# An antibody Fv against a Halothiobacillus DUF2288 protein

The target was a DUF2288 domain-containing protein from Halothiobacillus: MNLPMNPENEPRDTVSTSIACEEPLDRWALFFGQTAPIGWAQIEPFFARGQVIHVGSSLDLVEVAVAVAEDDKSRVADWMASGDFVLLPTDIARHWSSDAADLWGVVVTPWVLIQDRSSNDAPVE

The starting antibody Fv was: VH: EVQLLESGGGLVQPGGSLRLSCAASGFTSDFLLMAWVRQAPGKGLEWVSRITLSSSYIHYADSVKGRFTISRDNSKNTLYLQMNSLRAEDTAVYYCAGFDDGSLSVLELLFAIVFDHWGQGTLVTVSS VL: DIQMTQSPSSLSASVGDRVTITCRASQSVSYYLAWYQQKPGKAPKLLIYKASTLQTGVPSRFSGSGSGTEFSLTISGLQPDDFATYYCQQLYGRSWTFGQGTKVEIK

Computed backbone of the complex, before any changes:
Amino acid sequence: MNLPMNPENEPRDTVSTSIACEEPLDRWALFFGQTAPIGWAQIEPFFARGQVIHVGSSLDLVEVAVAVAEDDKSRVADWMASGDFVLLPTDIARHWSSDAADLWGVVVTPWVLIQDRSSNDAPVE
Amino acid sequence: EVQLLESGGGLVQPGGSLRLSCAASGFTSDFLLMAWVRQAPGKGLEWVSRITLSSSYIHYADSVKGRFTISRDNSKNTLYLQMNSLRAEDTAVYYCAGFDDGSLSVLELLFAIVFDHWGQGTLVTVSS
Amino acid sequence: DIQMTQSPSSLSASVGDRVTITCRASQSVSYYLAWYQQKPGKAPKLLIYKASTLQTGVPSRFSGSGSGTEFSLTISGLQPDDFATYYCQQLYGRSWTFGQGTKVEIK
Repeated sequence: MNLPMNPENEPRDTVSTSIACEEPLDRWALFFGQTAPIGWAQIEPFFARGQVIHVGSSLDLVEVAVAVAEDDKSRVADWMASGDFVLLPTDIARHWSSDAADLWGVVVTPWVLIQDRSSNDAPVE
Repeated sequence: EVQLLESGGGLVQPGGSLRLSCAASGFTSDFLLMAWVRQAPGKGLEWVSRITLSSSYIHYADSVKGRFTISRDNSKNTLYLQMNSLRAEDTAVYYCAGFDDGSLSVLELLFAIVFDHWGQGTLVTVSS
Repeated sequence: DIQMTQSPSSLSASVGDRVTITCRASQSVSYYLAWYQQKPGKAPKLLIYKASTLQTGVPSRFSGSGSGTEFSLTISGLQPDDFATYYCQQLYGRSWTFGQGTKVEIK
């Protein structure tokens, strides 16, 4: 039999083996690709259901998403202790609803993780 | 059954030092967070300090900053409080407290961090 | 620091009464609020977490409510075993502060 080449999966990928070898990286890449700017109008329905998490400006939002999806309790507990991972407070939500903020979001079902990149100099915590 | 037991309390003069220990026994998982909480005679509970499992995040009450140091040795399941420059107002029963995540997932932690395990306390008396 | 203020500081009630203790936070703590019971000479015992969730083994006569800045602990049908001091604690900020306590005396 000829080699069962997958010839145009340049650069020499095999379909299933390549995918299996990349599964740990796929999760990070998945959340990286899903992280996007977002407006308050899109966030509000999730906030009303208590599903929005405020992620501190010093954290890597994709790293946080991966940790949540991987059930990394120690890292999440660290971030909760530092004030960088909390359910979105009402006063911050009110501020975001009235001001143009540079908000970035990623979904880790059922949570919507939101980071304010316009105020990365936030004074406390 | 998990139990916390404090030790190292005693009588010390102002300006002195003590080191408190809190040993965990019967432990099936690590405490994600641990804390020291004190109670002066006849008074309420006062949070002193807390530390995460990784020891990466530590915070102190203003009344003890710069004088007290919290630490933990996870290989010994032991929490410590090094108390220096002790003052009369540091006189209290010192409780060790911990949060055991049990079988909680990360999705549940957001709502569940509390101190569900407490030791019986160790008395520190700072008096001339 | 987030300040926690309990009210009243003490109360007297009879067995069977319904009593309510309140706790106010100086800023929103969402529902990161716990209630503890402490009897003389003993360590505190967790009663309620997440503002309203009963800890395993706690009698159903205890209930909690509230969110944000206003919280309450209610004991429905007070029992002799409920003589104790009760504390709220916020776990939202970096300093996890307690209220000053409420002493409940049973007649």

Residues are numbered sequentially along each chain. The site combined a helical stretch of the target, bearing Lys73, Asp78, Met80 and Ala81, with the loop residue Asp71 and a hydrophobic surface that included Ile53, Val68, Phe85, Val86, Leu87 and Trp111. Heavy-chain CDR-H2 faced the helix, CDR-H3 reached across to the hydrophobic surface, and the light chain lay beside target Val86 and Leu87.

All structures and effects described here were predicted by computation at the interface, and none was measured. Each round mutated the best design so far, called the template.

## Round 1: heavy-chain p.Leu107Ser

The p.Leu107Ser mutation left predicted binding about the same and was not kept. Leucine had rested against target Pro110 and Trp111, whereas serine contacted and hydrogen-bonded to Trp111. The new bond may have offset the lost nonpolar contact.

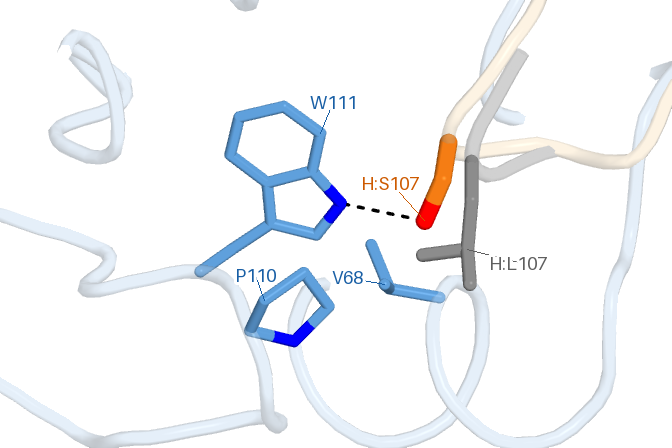
Heavy-chain p.Leu107Ser, with the old side chain gray, the new one orange, and target Val68, Pro110 and Trp111 blue. These views use one predicted model apiece and draw its polar contacts as dashes; the text goes by what most predictions agree on, which may be fewer bonds.

## Round 2: heavy-chain p.Val106Ala + p.Leu107Met

Together, p.Val106Ala + p.Leu107Met were predicted to strengthen binding, giving a new template. Alanine gave up valine's contact with target Val68 but kept the backbone hydrogen bond to Asp71. Methionine left target Pro110 and reached Ile53, Val68 and Phe85 while retaining Trp111. Its flexible, unbranched chain probably suited this hydrophobic patch, although neither mutation was tested alone.

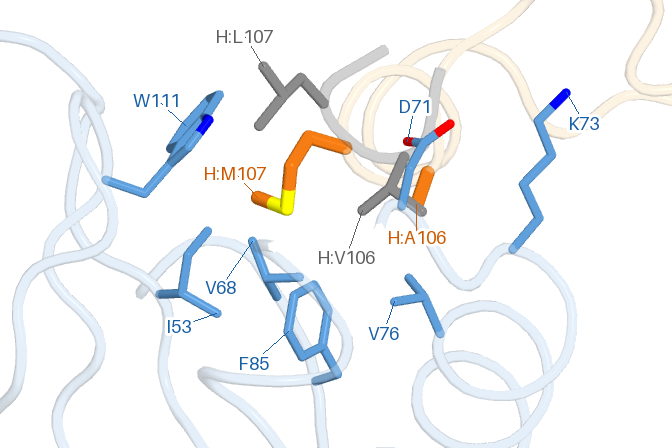
Heavy-chain p.Val106Ala + p.Leu107Met with target Ile53, Val68, Asp71, Phe85 and Trp111.

## Round 3: heavy-chain p.Arg50Lys

The p.Arg50Lys variant was predicted to bind more tightly and became the template. Both residues touched target Ala81 and hydrogen-bonded to its backbone, so the benefit may have been indirect. A hydrogen bond to target Asp78 passed from heavy-chain Ser54 to Ser56, and heavy-chain Leu110 gained contact with target Ile53.

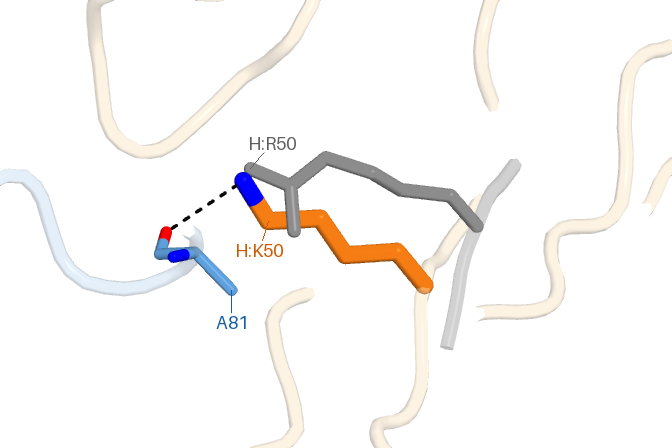
Heavy-chain p.Arg50Lys beside target Ala81.

## Round 4: heavy-chain p.Ala106Gly + p.Met107Leu

The combination p.Ala106Gly + p.Met107Leu was computed to be unfavorable, and the template stood. Glycine preserved the backbone bond but lost alanine's packing against target Asp71, Lys73 and Val76. Leucine met target Val68 and Trp111 without reaching Ile53 or Phe85. Either loss could have contributed.

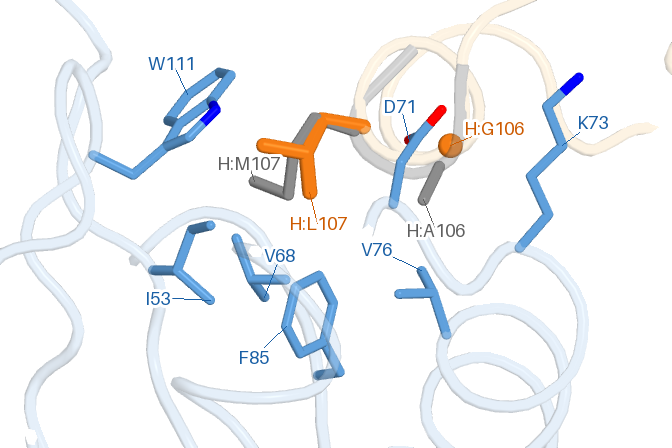
Heavy-chain p.Ala106Gly + p.Met107Leu with target Ile53, Asp71, Lys73, Val76 and Phe85.

## Round 5: heavy-chain p.Leu53His + p.Phe111Val

With p.Leu53His + p.Phe111Val, the design was predicted to bind worse and was set aside. Histidine lost only a glancing contact with target Ser74. Phenylalanine had lain against target Trp111, while the smaller valine merely grazed Leu87, suggesting a cost for removing the aromatic ring, though the two effects were not separated.

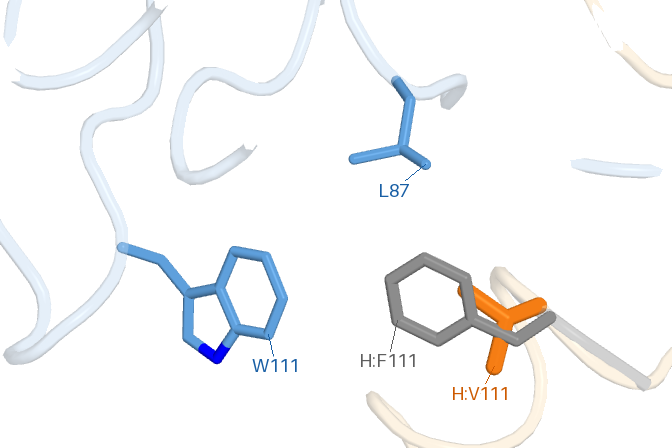
Heavy-chain p.Phe111Val near target Leu87 and Trp111.

## Round 6: heavy-chain p.Asp116Asn + light-chain p.Tyr31Ser

Heavy-chain p.Asp116Asn + light-chain p.Tyr31Ser was computed to be favorable, and both mutations were carried forward. Neither new residue contacted the target steadily, and the tyrosine's contact with target Leu87 disappeared. Elsewhere, heavy-chain Leu109 gained target Val76, and heavy-chain Leu110 exchanged target Ile53 for Leu87. These mixed shifts did not clearly explain the improvement.

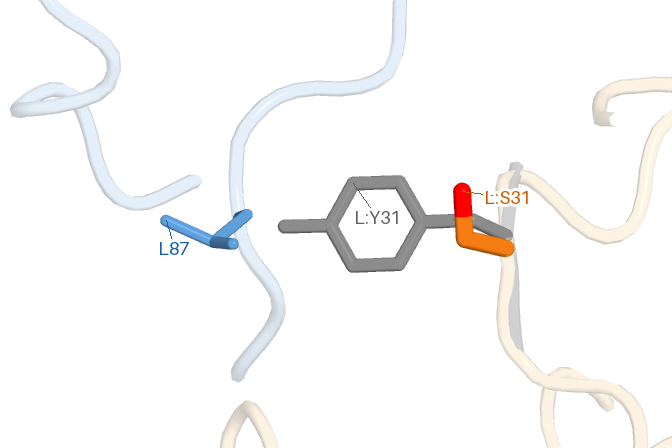
Light-chain p.Tyr31Ser near target Leu87.

## Round 7: heavy-chain p.Lys50Trp + p.Leu110Ile + light-chain p.Ser28Arg

This triple mutant was predicted to bind far more weakly, leaving the template unchanged. Tryptophan stayed against target Ala81 but lacked lysine's hydrogen bond. Isoleucine, branched closer to the backbone than leucine, gained target Val76 and lost Val86 and Leu87. Arginine made no steady contact. The salt bridge from heavy-chain Asp101 to target Lys73 also vanished, so several losses may have added up.

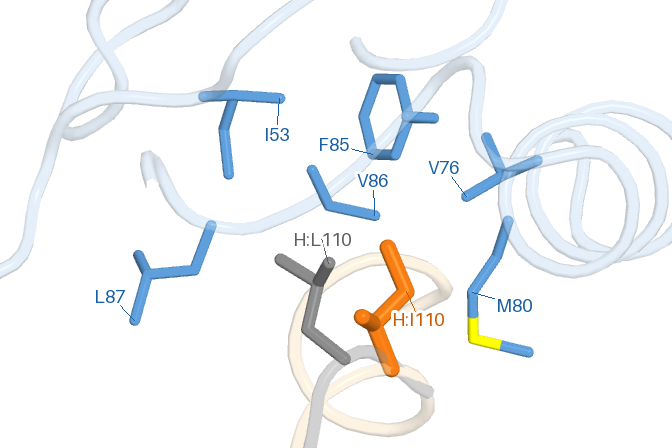
Heavy-chain p.Leu110Ile with target Val76, Met80, Phe85, Val86 and Leu87.

## Round 8: heavy-chain p.Tyr57His + p.His59Tyr + p.Ser103Gly

The design carrying p.Tyr57His + p.His59Tyr + p.Ser103Gly was predicted to bind better and replaced the template. Heavy-chain position 57 shifted from target Ala81 and Ser82 to Asp78, while position 59, previously without a steady partner, reached target Ser82. Glycine, like serine, only brushed target Lys73. The exchanged rings may have covered the helix better, but no mutation could be credited individually.

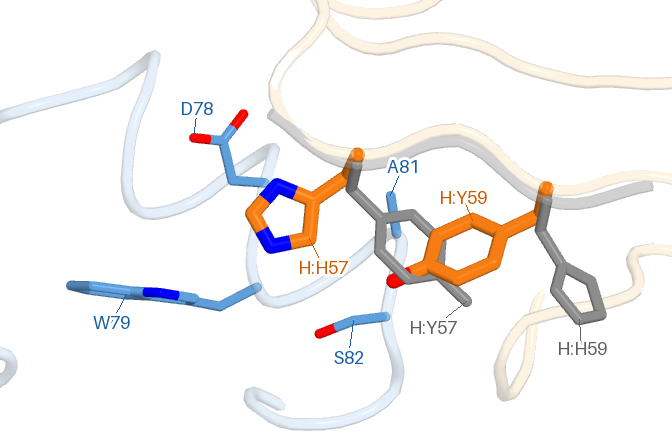
Heavy-chain p.Tyr57His + p.His59Tyr with target Asp78, Trp79, Ala81 and Ser82.

## Round 9: heavy-chain p.Ser105Gly

The p.Ser105Gly mutation was computed to be roughly neutral and was not adopted. Both residues only skimmed target Asp71 and Lys73, suggesting that the hydroxyl contributed little.

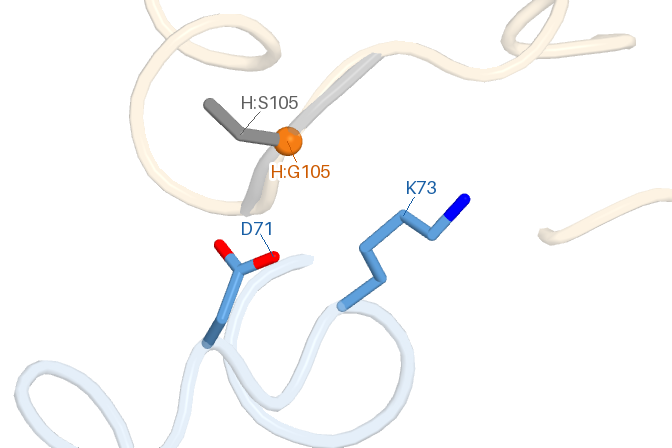
Heavy-chain p.Ser105Gly beside target Asp71 and Lys73.

## Round 10: heavy-chain p.Tyr59Arg + p.Asp101Arg

Introducing p.Tyr59Arg + p.Asp101Arg was predicted to weaken binding greatly, so the template was retained. Neither arginine found a steady partner. The tyrosine's contact with target Ser82 was lost, as was the aspartate's salt bridge to target Lys73. Placing a positive charge near that lysine may also have introduced repulsion.

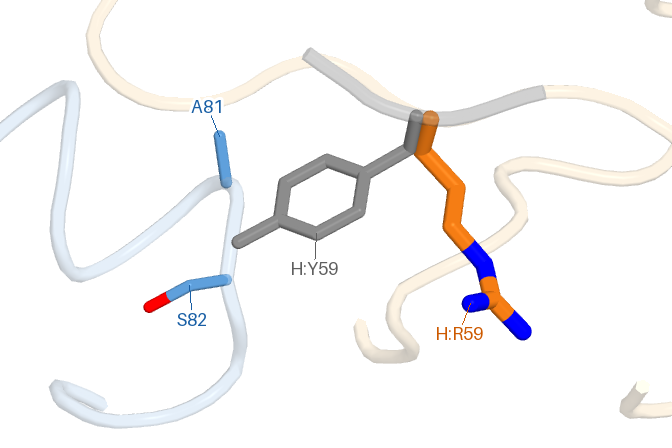
Heavy-chain p.Tyr59Arg near target Ala81 and Ser82.

## Round 11: heavy-chain p.Met107Leu + p.Leu109Ile

The p.Met107Leu + p.Leu109Ile variant was predicted to bind more weakly and was dropped. Leucine again missed target Ile53 and Phe85. Heavy-chain Leu109 had covered target Lys73, Val76 and Ala77, of which isoleucine retained only Lys73. Both mutations preserved hydrophobicity, so shape and reach probably made the difference.

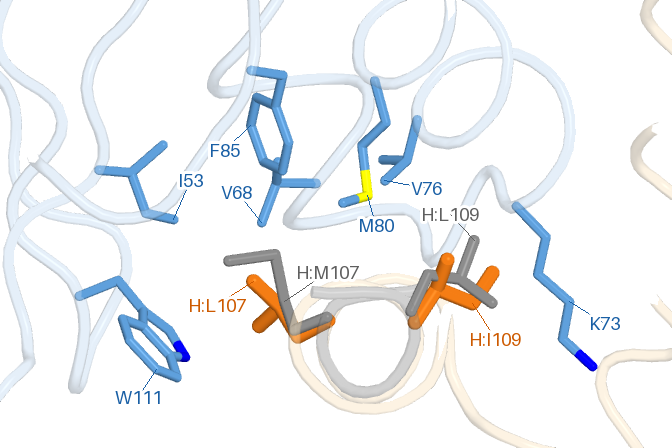
Heavy-chain p.Met107Leu + p.Leu109Ile with target Ile53, Lys73, Val76 and Phe85.

## Round 12: heavy-chain p.Leu109Val + p.Phe111Val

Shortening both side chains through p.Leu109Val + p.Phe111Val was computed to be unfavorable, and neither mutation was kept. Heavy-chain Val109 made only marginal contact with the helix that leucine had covered. Heavy-chain Val111 lost target Trp111 and scarcely reached Leu87. Valine was apparently too short to maintain this packing.

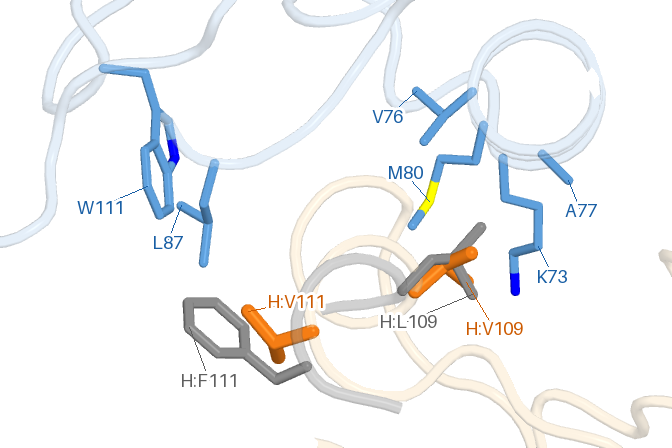
Heavy-chain p.Leu109Val + p.Phe111Val with target Lys73, Val76, Ala77, Leu87 and Trp111.

## Round 13: heavy-chain p.Ser54Arg + p.Ala106Lys

The pair p.Ser54Arg + p.Ala106Lys was predicted to weaken binding and was discarded. Arginine traded a faint contact with target Asp78 for another with Ser74. Lysine lost alanine's packing and its backbone bond to target Asp71, while neighboring heavy-chain Met107 lost target Ile53 and Phe85. The long side chain may have displaced the loop.

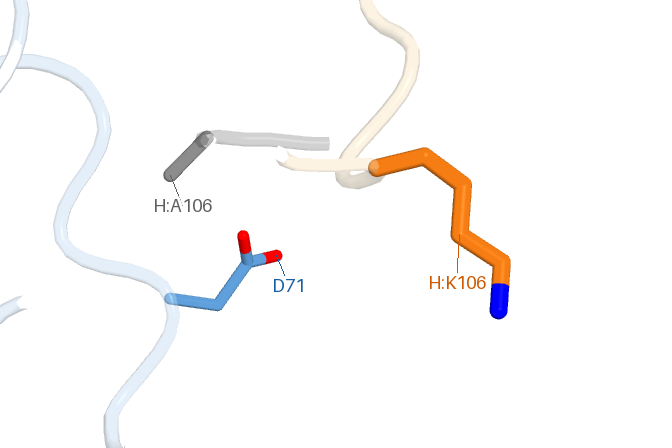
Heavy-chain p.Ala106Lys near target Asp71, with the old binder superimposed on the new pose.

## Round 14: heavy-chain p.Thr52Ser + light-chain p.Ser28Gly

Predicted binding was essentially unchanged by heavy-chain p.Thr52Ser + light-chain p.Ser28Gly, and the template remained. Threonine's hydrogen bond and packing with target Asp78 dwindled to a light touch, while light-chain position 28 stayed at the fringe of target Asp91. That hydrogen bond thus appeared dispensable in this setting.

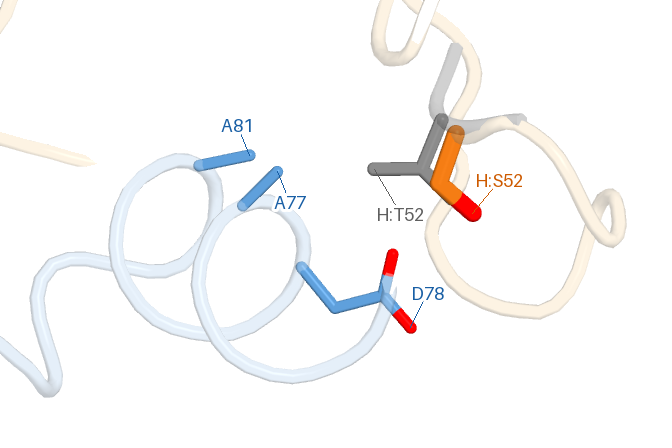
Heavy-chain p.Thr52Ser with target Ala77, Asp78 and Ala81.

## Round 15: light-chain p.Tyr32Gln

On its own, p.Tyr32Gln was computed to be unfavorable and was not retained. Tyrosine had lain against target Met80 and Val86 and hydrogen-bonded to the Leu87 backbone. Glutamine lost the bond and most of the packing, suggesting that a polar group here needed the reach and surface of a ring.

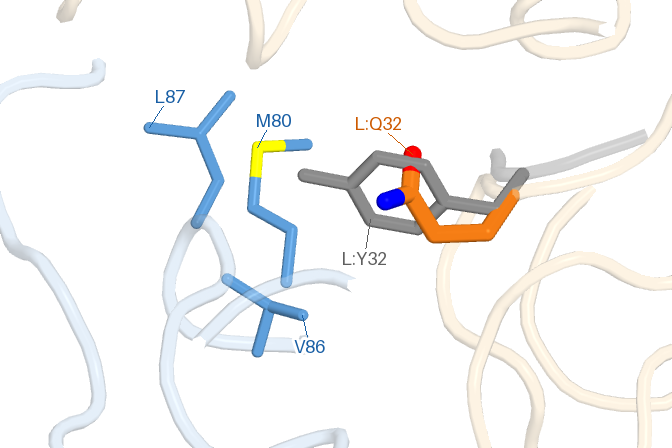
Light-chain p.Tyr32Gln with target Met80, Val86 and Leu87.

## Round 16: heavy-chain p.Ala106Gln + p.Met107Val

With p.Ala106Gln + p.Met107Val, the design was predicted to bind far worse, and the template stood. Glutamine, like lysine earlier, lost the backbone bond to target Asp71. Valine kept none of methionine's contacts with target Ile53, Val68, Phe85 and Trp111. Losing adjacent polar and hydrophobic anchors probably explained the large effect.

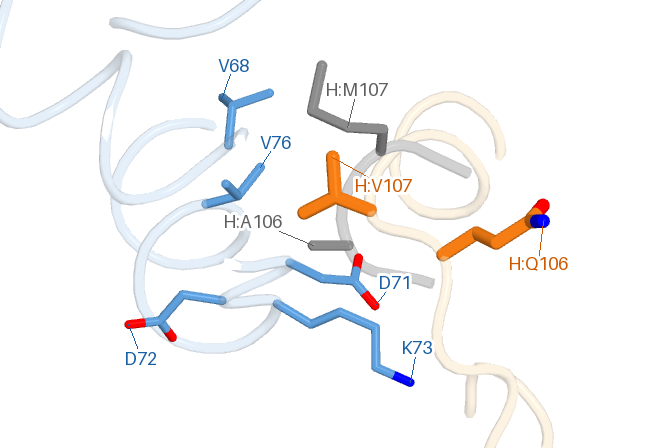
Heavy-chain p.Ala106Gln + p.Met107Val near target Val68, Asp71 and Lys73, with the old binder superimposed on the new pose.

## The resulting design

The best design was the template from round 8: VH: EVQLLESGGGLVQPGGSLRLSCAASGFTSDFLLMAWVRQAPGKGLEWVSKITLSSSHIYYADSVKGRFTISRDNSKNTLYLQMNSLRAEDTAVYYCAGFDDGGLSAMELLFAIVFNHWGQGTLVTVSS VL: DIQMTQSPSSLSASVGDRVTITCRASQSVSSYLAWYQQKPGKAPKLLIYKASTLQTGVPSRFSGSGSGTEFSLTISGLQPDDFATYYCQQLYGRSWTFGQGTKVEIK

It carried heavy-chain p.Arg50Lys + p.Tyr57His + p.His59Tyr + p.Ser103Gly + p.Val106Ala + p.Leu107Met + p.Asp116Asn and light-chain p.Tyr31Ser. It was predicted to bind far better than the starting Fv, with a confidently modelled interface.

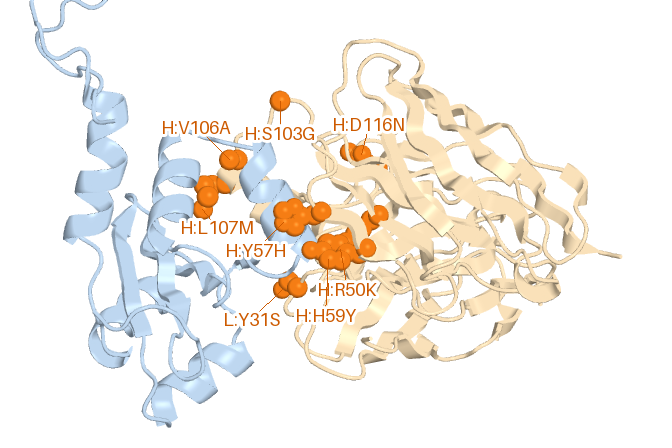
The final complex, with the target pale blue, the binder pale orange and side chains that differ from the start as orange spheres.

## What this target wants from a binder

The predictions favored a closely fitted, hydrophobic CDR-H3. On the heavy chain, this meant a small alanine at 106, its backbone bonded to target Asp71, and a flexible methionine at 107, reaching target Ile53 and Phe85. Leucines at heavy-chain 109 and 110 and an aromatic ring at 111 completed the packing. Most of these preferences were inferred from combined mutations.

Around that core, the favored design had heavy-chain Asp101 opposite target Lys73, heavy-chain Lys50 bonded to the target Ala81 backbone, and heavy-chain His57 and Tyr59 along the helix. Light-chain Tyr32 supplied both packing and a hydrogen bond. Single mutations directly supported heavy-chain Lys50 and light-chain Tyr32.

Changes to avoid, judging from the variants predicted to bind worse, included glycine or long polar residues at heavy-chain 106, branched replacements for heavy-chain Met107, β-branched residues at heavy-chain 109 to 111, and charge reversal opposite target Lys73.